The target is a DUF6894 domain-containing protein from Mesorhizobium alhagi.

Target sequence: MGQRRFGAMAKYYFDVRDNDVVYPDEDGMEQSSLANVRAEAIQTLAEYVRSTLRDETRHTLRVDVHDEDSRPVLHAVMVFEVEISGPAASGYSQ

Starting antibody Fv, numbered sequentially along each chain: VH: EVKLEESGGGLVQPGGSMKLSCAASGFTFSNAIMNWVRQSPEKGLEWVAEIRTKSYNYAIYYAESVKERFTILRDDSKSSVYLQMNSLRAEDTGIYYCSRDIWSRRTYGWISLDVWGAGTTVTVSS VL: DIQMTQSPTSLSASVGETVTITCRTSENVEDELTWYQQKQGKSPQVLVYNADNLADGVPSRFSGSGSGTQYSLKINSLQPEDFGTYYCQHSYYFPLTFGGGTKLEIK

The two are predicted to dock like this:
């Protein structure tokens, strides 16, 4: 394993998919390492959930990361679901 | 390039009905959460209704003042959102705008009502 | 519902001056606060979103700040085209609510 470069930046694109809806990353983001790319993908999912998902709908969320040559780098997936149980249900279960 | 264009406003009697339309262009309509907002001199800007994307199963929310009288609808194949208004009252008078929410990768959040149409005027009067 | 209180209700200022408009919210809105400019006879246009992010195409003399229940819009070096009414709005939970507006008149 050769010496790791420090401070070198490359541009990555973080596309968000929420079930059938896709939000392409048109601008991209400079990152200095694969570890930072991974951390950014995870942060993107977490913030999307925090700012967006306040309902009962099941969401399969995915961030697909690619580089400037459109080569896949990594992806992260999260499934989010809230289910109301018992007498409070809207009549869909129980 | 992003454009929203409302239509269908006009004069209507109390208790009457009216349907507003909003045609969108210049963006991927199916990615946007769509809203209706109205404005009057007496009440200022007042949010009316929201319809979310397919990822939310098209979830719908209404202001309490219009709940059970108004119905928001969207048709992604026509890039359009609608507002069916029934049992209209004088206090429903105003300019009705459609507007979108869009996800911003840069700020990790939704931009609320980032683009508005020019509006269509609804007058409820005897 | 979250009450949105803008101050001042109106103000007059000269070209080249700096003005600040404030928006007080009855609850923490977690920076989900948007500023709009509305010119006479036109629809609102976004200036600042998520408390402090300048919208594309908006001059850098506009800036937003604040957190929690207190937010401000600052306009440096006022220009003749800045007259109009300014609104704050939150999107933290339903219903979305707007401030009562601040009318800015240029002397």
């Amino acid at each position: 394993m050769g010496q790791r470069r420090f401070g070198a930046m490359a541009k990555y694109y973080f596309d968000v998919r929420d079930n059938d809806v896709v939000y392409p990353d048109e601008d991209g983001m400079e990152q200095s390492s694969l570890a930072n790319v991974r951390a950014e993908a995870i942060q993107t999912l977490a913030e999307y959930v925090r700012s967006t998902l306040r309902d009962e709908t099941r969401h399969t969320l995915r961030v697909d990361v690619h580089d400037e040559d459109s080569r896949p780098v990594l992806h992260a997936v999260m499934v989010f679901e809230v289910e109301i149980s018992g007498p409070a249900a809207s009549g869909y279960s129980q | 390039e992003v454009k929203l264009e409302e239509s269908g406003g006009g004069l209507v009697q109390p208790g009457g009905s009216m349907k507003l339309s909003c045609a969108a262009s210049g963006f991927t309509f199916s990615n946007a959460i769509m809203n209706w907002v109205r404005q009057s001199p007496e009440k200022g800007l007042e949010w009316v209704a929201e319809i979310r994307t397919k990822s939310y199963n098209y979830a719908i929310y209404y202001a309490e003042s219009v709940k059970e009288r108004f119905t928001i609808l969207r048709d992604d194949s026509k890039s359009s959102v609608y507002l069916q208004m029934n049992s209209l009252r004088a206090e429903d008078t105003g300019i009705y705008y459609c507007s979108r929410d869009i996800w911003s990768r840069r700020t990790y959040g939704w931009i609320s009502l980032d683009v508005w149409g020019a509006g269509t005027t609804v007058t409820v009067s005897s | 519902d979250i009450q949105m209180t803008q101050s001042p209700t109106s103000l007059s200022a000269s070209v080249g001056e700096t003005v600040t408009i404030t928006c007080r919210t009855s609850e923490n809105v977690e920076d989900e606060l948007t500023w709009y400019q509305q010119k006479q006879g036109k629809s609102p246009q976004v200036l600042v979103y998520n408390a402090d992010n300048l919208a594309d195409g908006v001059p850098s003399r506009f800036s937003g700040s604040g957190s929690g229940t207190q937010y401000s819009l600052k306009i440096n070096s006022l220009q003749p085209e800045d007259f109009g009414t300014y609104y704050c709005q939150h999107s933290y939970y339903f219903p979305l609510t707007f401030g009562g507006g601040t009318k800015l008149e240029i002397k």

The structures and all effects on binding come from computation, so they are presumably reasonable guesses rather than measurements.

Trial 1 applies heavy-chain p.Ser55Thr/p.Arg105Val to the starting design, the initial reference. The pair is predicted to be strongly deleterious, and the variant has no reliable pose. In the reference, Ser55 in CDR-H2 hydrogen-bonds to target Asp18, while Arg105 in CDR-H3 forms salt bridges with target Asp25 and Glu40. Valine cannot pair with these acids, and threonine's extra methyl may crowd its site.

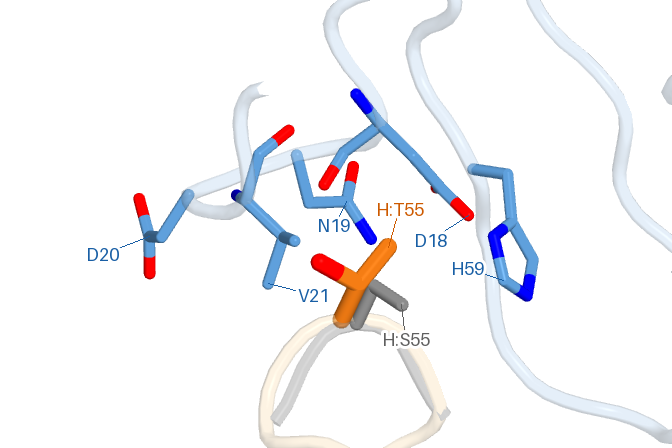
Heavy-chain p.Ser55Thr, overlaid on the reference pose near target Asp18 and Val21, with the old side chain gray, the new one orange and target residues blue. Throughout, dashed lines are the polar contacts of just the one model drawn; the text follows the consensus of the predictions, so the two can differ.

Trial 2 makes heavy-chain p.Thr28Tyr/p.Tyr56Leu/p.Asn57Lys/p.Arg106Ser, and the modelled interface improves. Leu56 rests on target Thr52, giving up the tyrosine's backbone hydrogen bonds and its packing on target Asp55 and His59. Lys57 lies against target Thr57, which asparagine only grazed. Ser106 hydrogen-bonds to target Asp27, where arginine had no lasting contact, and position 28 stays uninvolved. Heavy-chain Trp103 and Arg105 also gain contacts, while Asn31 and Ser55 lose some. No substitution can be credited alone, and all are carried into the new reference.

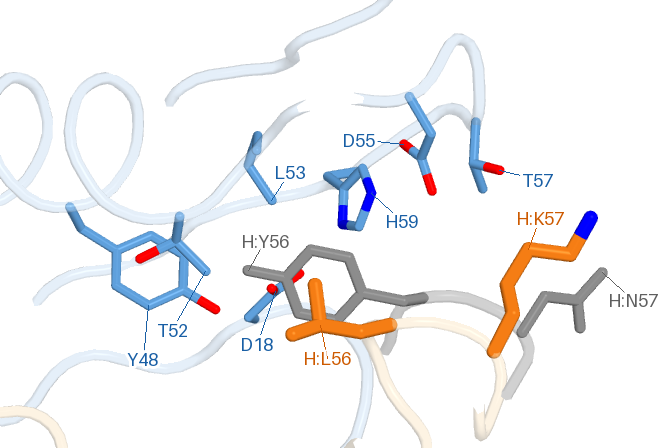
Heavy-chain p.Tyr56Leu/p.Asn57Lys with target Thr52, Asp55, Thr57 and His59.

Trial 3 combines heavy-chain p.Ser30Glu with light-chain p.Phe94Tyr and is predicted to be beneficial. Heavy-chain position 30 only brushes target Val21 before and after, and light-chain position 94 never holds a contact, so neither explains the gain directly. Elsewhere, heavy-chain Arg52 acquires a hydrogen bond to the backbone of target Thr52, while Trp103 loses its contact with target Val16 and its hydrogen bond to target Ser51. This variant becomes the reference.

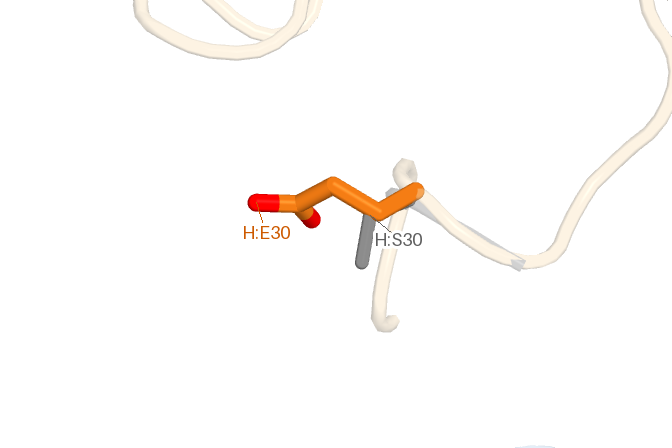
Heavy-chain p.Ser30Glu, with no target residue near enough to draw.

In trial 4, heavy-chain p.Arg52Ala/p.Lys54Asn/p.Ser55Tyr/p.Leu56Tyr makes the modelled interface deteriorate sharply, leaving the pose uncertain. Besides removing Arg52's hydrogen bond, it takes away the charge that pairs Lys54 with target Asp20. It also puts a bulky ring where Ser55 hydrogen-bonds to target Asp18 and Tyr23, with another ring next door. Lost charge and crowding in CDR-H2 are both plausible causes.

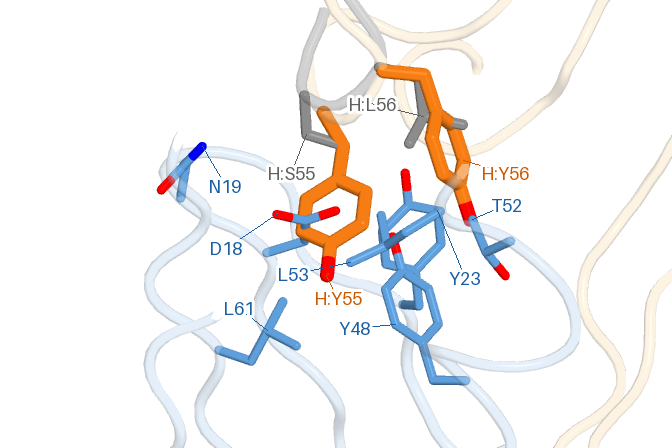
Heavy-chain p.Ser55Tyr/p.Leu56Tyr, overlaid on the reference pose near target Asp18, Tyr23 and Thr52.

Trial 5, heavy-chain p.Leu56Tyr/p.Lys57Leu, is predicted to be highly deleterious. The restored tyrosine again bonds to the backbone of target Thr52 and reaches target Asp55 and His59, but Leu57 scarcely meets target Thr57. Heavy-chain Arg52 loses its hydrogen bond, and heavy-chain Thr53 and Ser55 lose theirs to target Tyr23. Richer contact at one position seems to come at the expense of the surrounding loop.

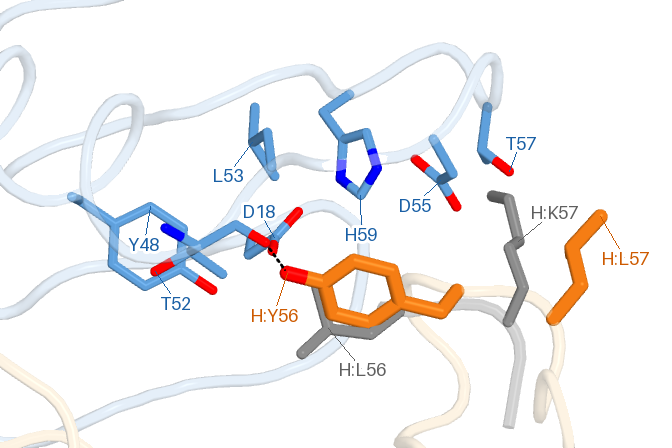
Heavy-chain p.Leu56Tyr/p.Lys57Leu with target Thr52, Asp55, Thr57 and His59.

With heavy-chain p.Arg52Gln/p.Leu56Tyr/p.Arg105Leu/p.Tyr108Asp in trial 6, the modelled interface deteriorates severely. No dependable pose emerges. In the reference, Arg105 and Tyr108 both engage target Glu40, and the tyrosine also lies along target Gln43 and Glu47. Removing a positive charge and adding a negative one probably suits this acidic surface poorly, although the CDR-H2 changes may contribute.

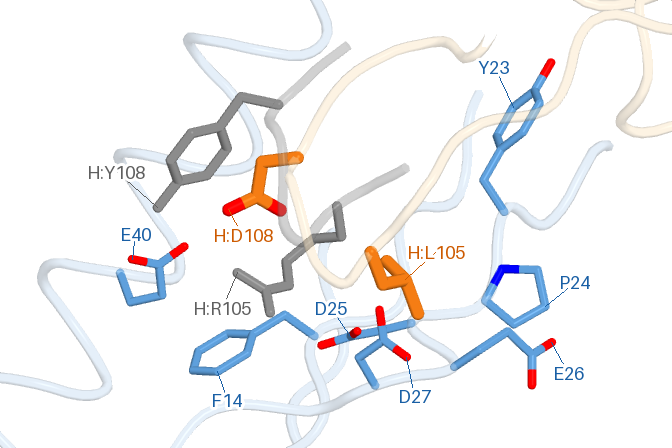
Heavy-chain p.Arg105Leu/p.Tyr108Asp, overlaid on the reference pose near target Phe14, Asp25 and Glu40.

Trial 7 introduces heavy-chain p.Tyr108Arg/p.Trp110Phe, which is predicted to be strongly deleterious. The antibody cannot be placed with confidence. Reference Trp110 packs against target Tyr23, Ser51 and Thr52 and hydrogen-bonds to Thr52, whereas phenylalanine is smaller and has no donor. Arginine could complement target Glu40 but lacks the flat ring that Tyr108 lays on the helix.

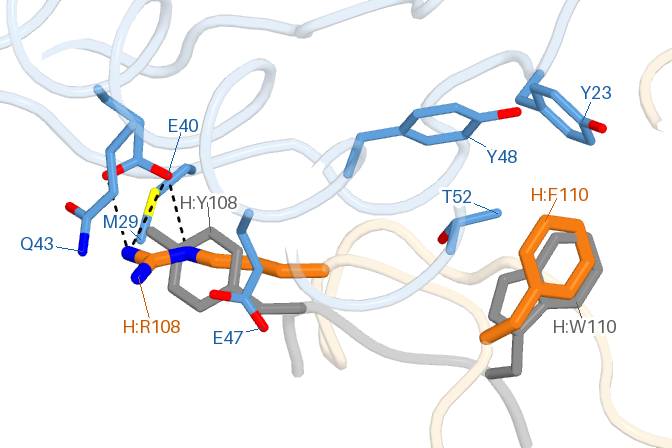
Heavy-chain p.Tyr108Arg/p.Trp110Phe with target Tyr23, Glu40, Glu47 and Thr52.

Heavy-chain p.Asn31Asp/p.Arg105His, in trial 8, brings a large deterioration of the modelled interface and an unresolved pose. Asn31 in CDR-H1 packs on target Tyr23 and hydrogen-bonds to the backbone of target Val22. Aspartate keeps its shape but cannot donate such a bond. Histidine, shorter than arginine and mostly uncharged, is unlikely to bridge target Asp25 and Glu40.

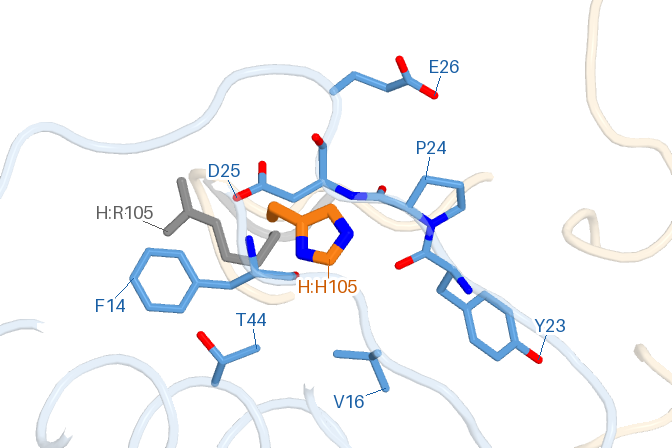
Heavy-chain p.Arg105His, overlaid on the reference pose near target Phe14, Asp25 and Thr44.

Trial 9 makes heavy-chain p.Leu56Lys/p.Gly109Phe, and the predicted effect is markedly deleterious. No convincing binding mode remains. Lysine puts a charge where leucine packed on target Thr52, and phenylalanine adds a rigid ring where glycine only skimmed target Ser51. Either might disturb the fit, but these sparse contacts do not establish a cause.

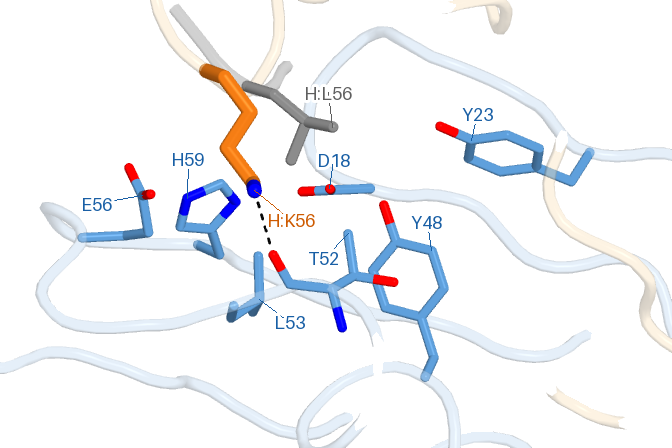
Heavy-chain p.Leu56Lys with target Asp18, Thr52 and His59.

Trial 10 makes heavy-chain p.Arg52Lys/p.Gly109Arg, and the predicted effect is beneficial. The contacts do not explain it: Lys52 gives up the hydrogen bond to the backbone of target Thr52, and Arg109 sits near the like charge of target Arg50. The result does suggest that this bond is dispensable and that position 109 can hold a large side chain. Both substitutions join the reference.

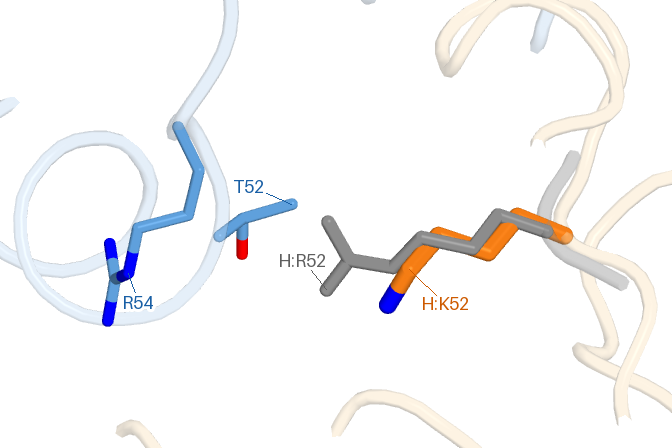
Heavy-chain p.Arg52Lys with target Thr52 and Arg54.

In trial 11, heavy-chain p.Asn31Ala/p.Thr53Pro/p.Trp103Ile/p.Tyr108Phe is predicted to be severely deleterious, with no trustworthy pose. Ala31, Pro53 and Phe108 lack the polar groups that bond to target Val22, Tyr23 and Glu40, respectively. Isoleucine also offers much less surface than Trp103, which packs against target Tyr23, Tyr48 and Ser51. These losses cannot be weighed separately.

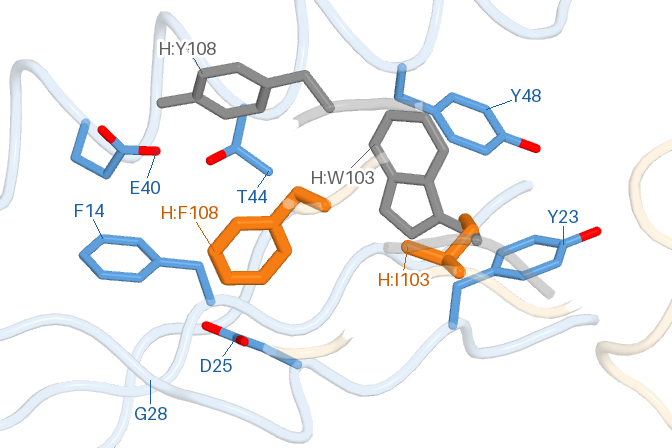
Heavy-chain p.Trp103Ile/p.Tyr108Phe, overlaid on the reference pose near target Tyr23, Glu40 and Tyr48.

Trial 12 brings in heavy-chain p.Thr53Gly/p.Ser55Ala/p.Ser106Tyr/p.Trp110Tyr. The modelled interface deteriorates greatly, and the docking becomes uncertain. Glycine and alanine remove the hydroxyls facing target Tyr23 and Asp18. The tyrosines can still donate hydrogen bonds, but probably not from the places where Ser106 meets target Asp27 and Trp110 meets target Thr52.

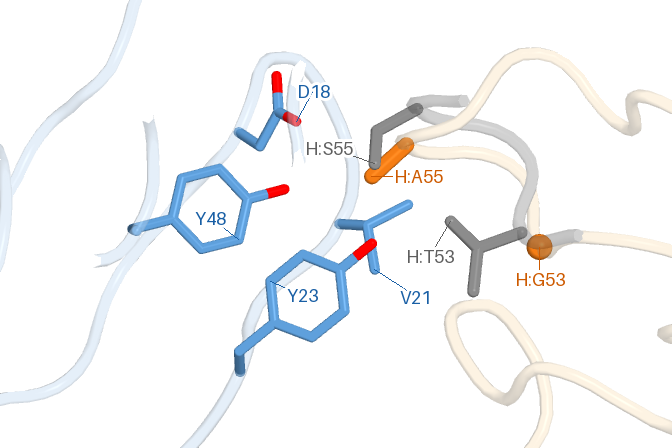
Heavy-chain p.Thr53Gly/p.Ser55Ala, overlaid on the reference pose near target Asp18, Val21 and Tyr23.

Trial 13, heavy-chain p.Leu56Met/p.Arg105Leu, is predicted to be strongly deleterious and yields no settled pose. Methionine is a mild replacement for the leucine on target Thr52, so suspicion falls on position 105. Leucine there might mimic arginine's packing on target Phe14, Met29 and Thr44, but it can supply neither the salt bridges nor the hydrogen bond to the backbone of target Gly28.

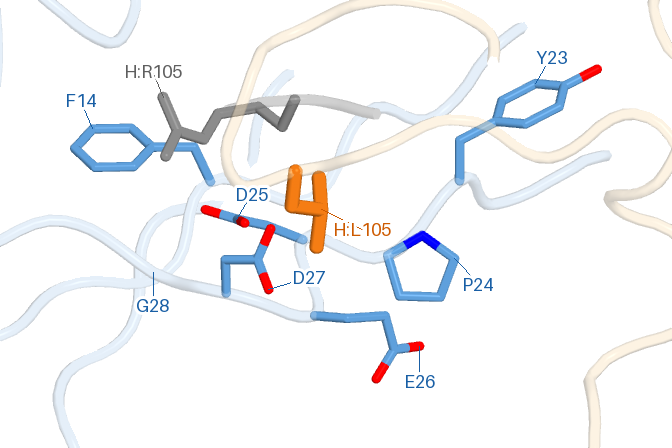
Heavy-chain p.Arg105Leu, overlaid on the reference pose near target Phe14, Asp25 and Gly28.

Under heavy-chain p.Arg105Trp/p.Tyr108His in trial 14, the modelled interface deteriorates steeply. The antibody's placement is again unreliable. Tryptophan offers bulk without charge to target Asp25 and Glu40, and histidine may be too short to reproduce the tyrosine's bond to Glu40. That acid could thus lose both partners.

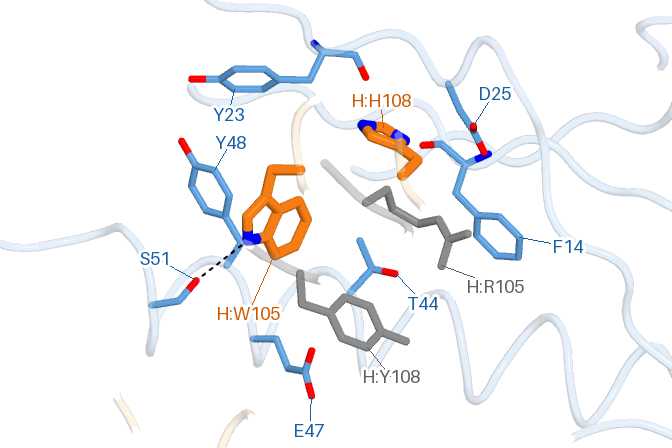
Heavy-chain p.Arg105Trp/p.Tyr108His with target Phe14, Asp25, Thr44 and Glu47.

Trial 15 pairs heavy-chain p.Ser55Ala/p.Trp103Asn, with a heavily deleterious predicted effect and no credible pose. Alanine cannot keep the serine's hydrogen bonds to target Asp18 and Tyr23. Small, polar asparagine is a poor substitute for an indole packed against target Tyr23 and Tyr48. Both changes probably loosen the hold around Tyr23.

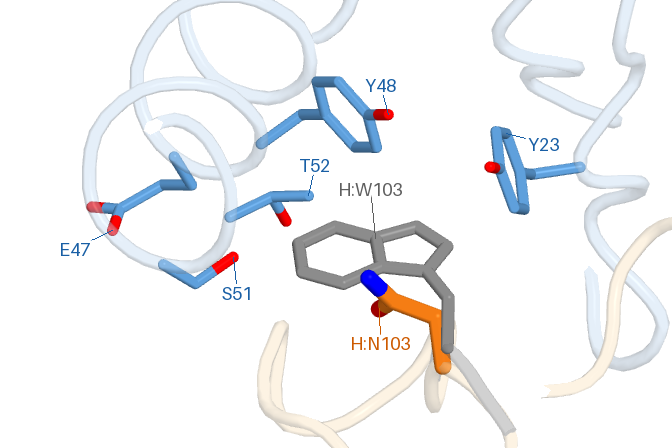
Heavy-chain p.Trp103Asn, overlaid on the reference pose near target Tyr23, Tyr48 and Ser51.

In trial 16, heavy-chain p.Thr53Gly/p.Tyr108Arg makes the modelled interface deteriorate substantially. Arg108 forms a salt bridge with target Glu40 and still packs on target Gln43 and Glu47, but the backbone hydrogen bond from this position to target Arg50 disappears. Gly53 loses hold of target Tyr23. Heavy-chain Arg105 also releases target Gly28 and Thr44, and Ser106 its bond to target Asp27. The new salt bridge apparently cannot offset this wider loosening.

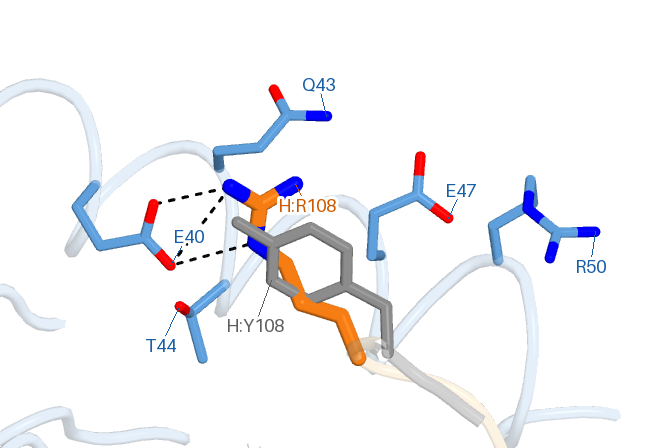
Heavy-chain p.Tyr108Arg with target Glu40, Gln43, Glu47 and Arg50.

The best design is the reference from trial 10, carrying heavy-chain p.Thr28Tyr/p.Ser30Glu/p.Arg52Lys/p.Tyr56Leu/p.Asn57Lys/p.Arg106Ser/p.Gly109Arg and light-chain p.Phe94Tyr. It is predicted to be far better than the start, with moderate confidence in its interface.

Final sequence: VH: EVKLEESGGGLVQPGGSMKLSCAASGFYFENAIMNWVRQSPEKGLEWVAEIKTKSLKYAIYYAESVKERFTILRDDSKSSVYLQMNSLRAEDTGIYYCSRDIWSRSTYRWISLDVWGAGTTVTVSS VL: DIQMTQSPTSLSASVGETVTITCRTSENVEDELTWYQQKQGKSPQVLVYNADNLADGVPSRFSGSGSGTQYSLKINSLQPEDFGTYYCQHSYYYPLTFGGGTKLEIK

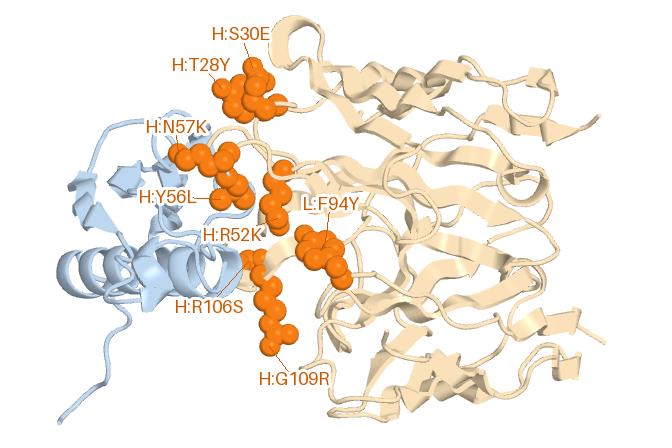
The final complex, with the target pale blue, the binder pale orange and side chains that differ from the start as orange spheres.

The predictions favor an interface carried by the heavy chain, although substitutions always come in groups and each position's role is an inference. The target's acidic patch calls for heavy-chain Arg105, long and positive, against Asp25 and Glu40, with heavy-chain Tyr108 adding a hydroxyl for Glu40 and a ring for the helix. The surface around target Tyr23, Tyr48 and Thr52 suits the broad indoles of heavy-chain Trp103 and Trp110. Along target Asp18 to Tyr23, the favored partners are the small hydrogen-bonding heavy-chain Asn31, Thr53 and Ser55, plus Lys54 for target Asp20. At the edges, the favored combination has heavy-chain Leu56 on target Thr52, Lys57 on target Thr57 and Ser106 on target Asp27.

The predictions argue against removing the charge at heavy-chain position 105, shrinking either tryptophan, replacing Tyr108, or stripping or crowding the small hydroxyl side chains of CDR-H2. They leave more room at peripheral positions, and they do not favor gaining a local contact while neighboring hydrogen bonds are lost.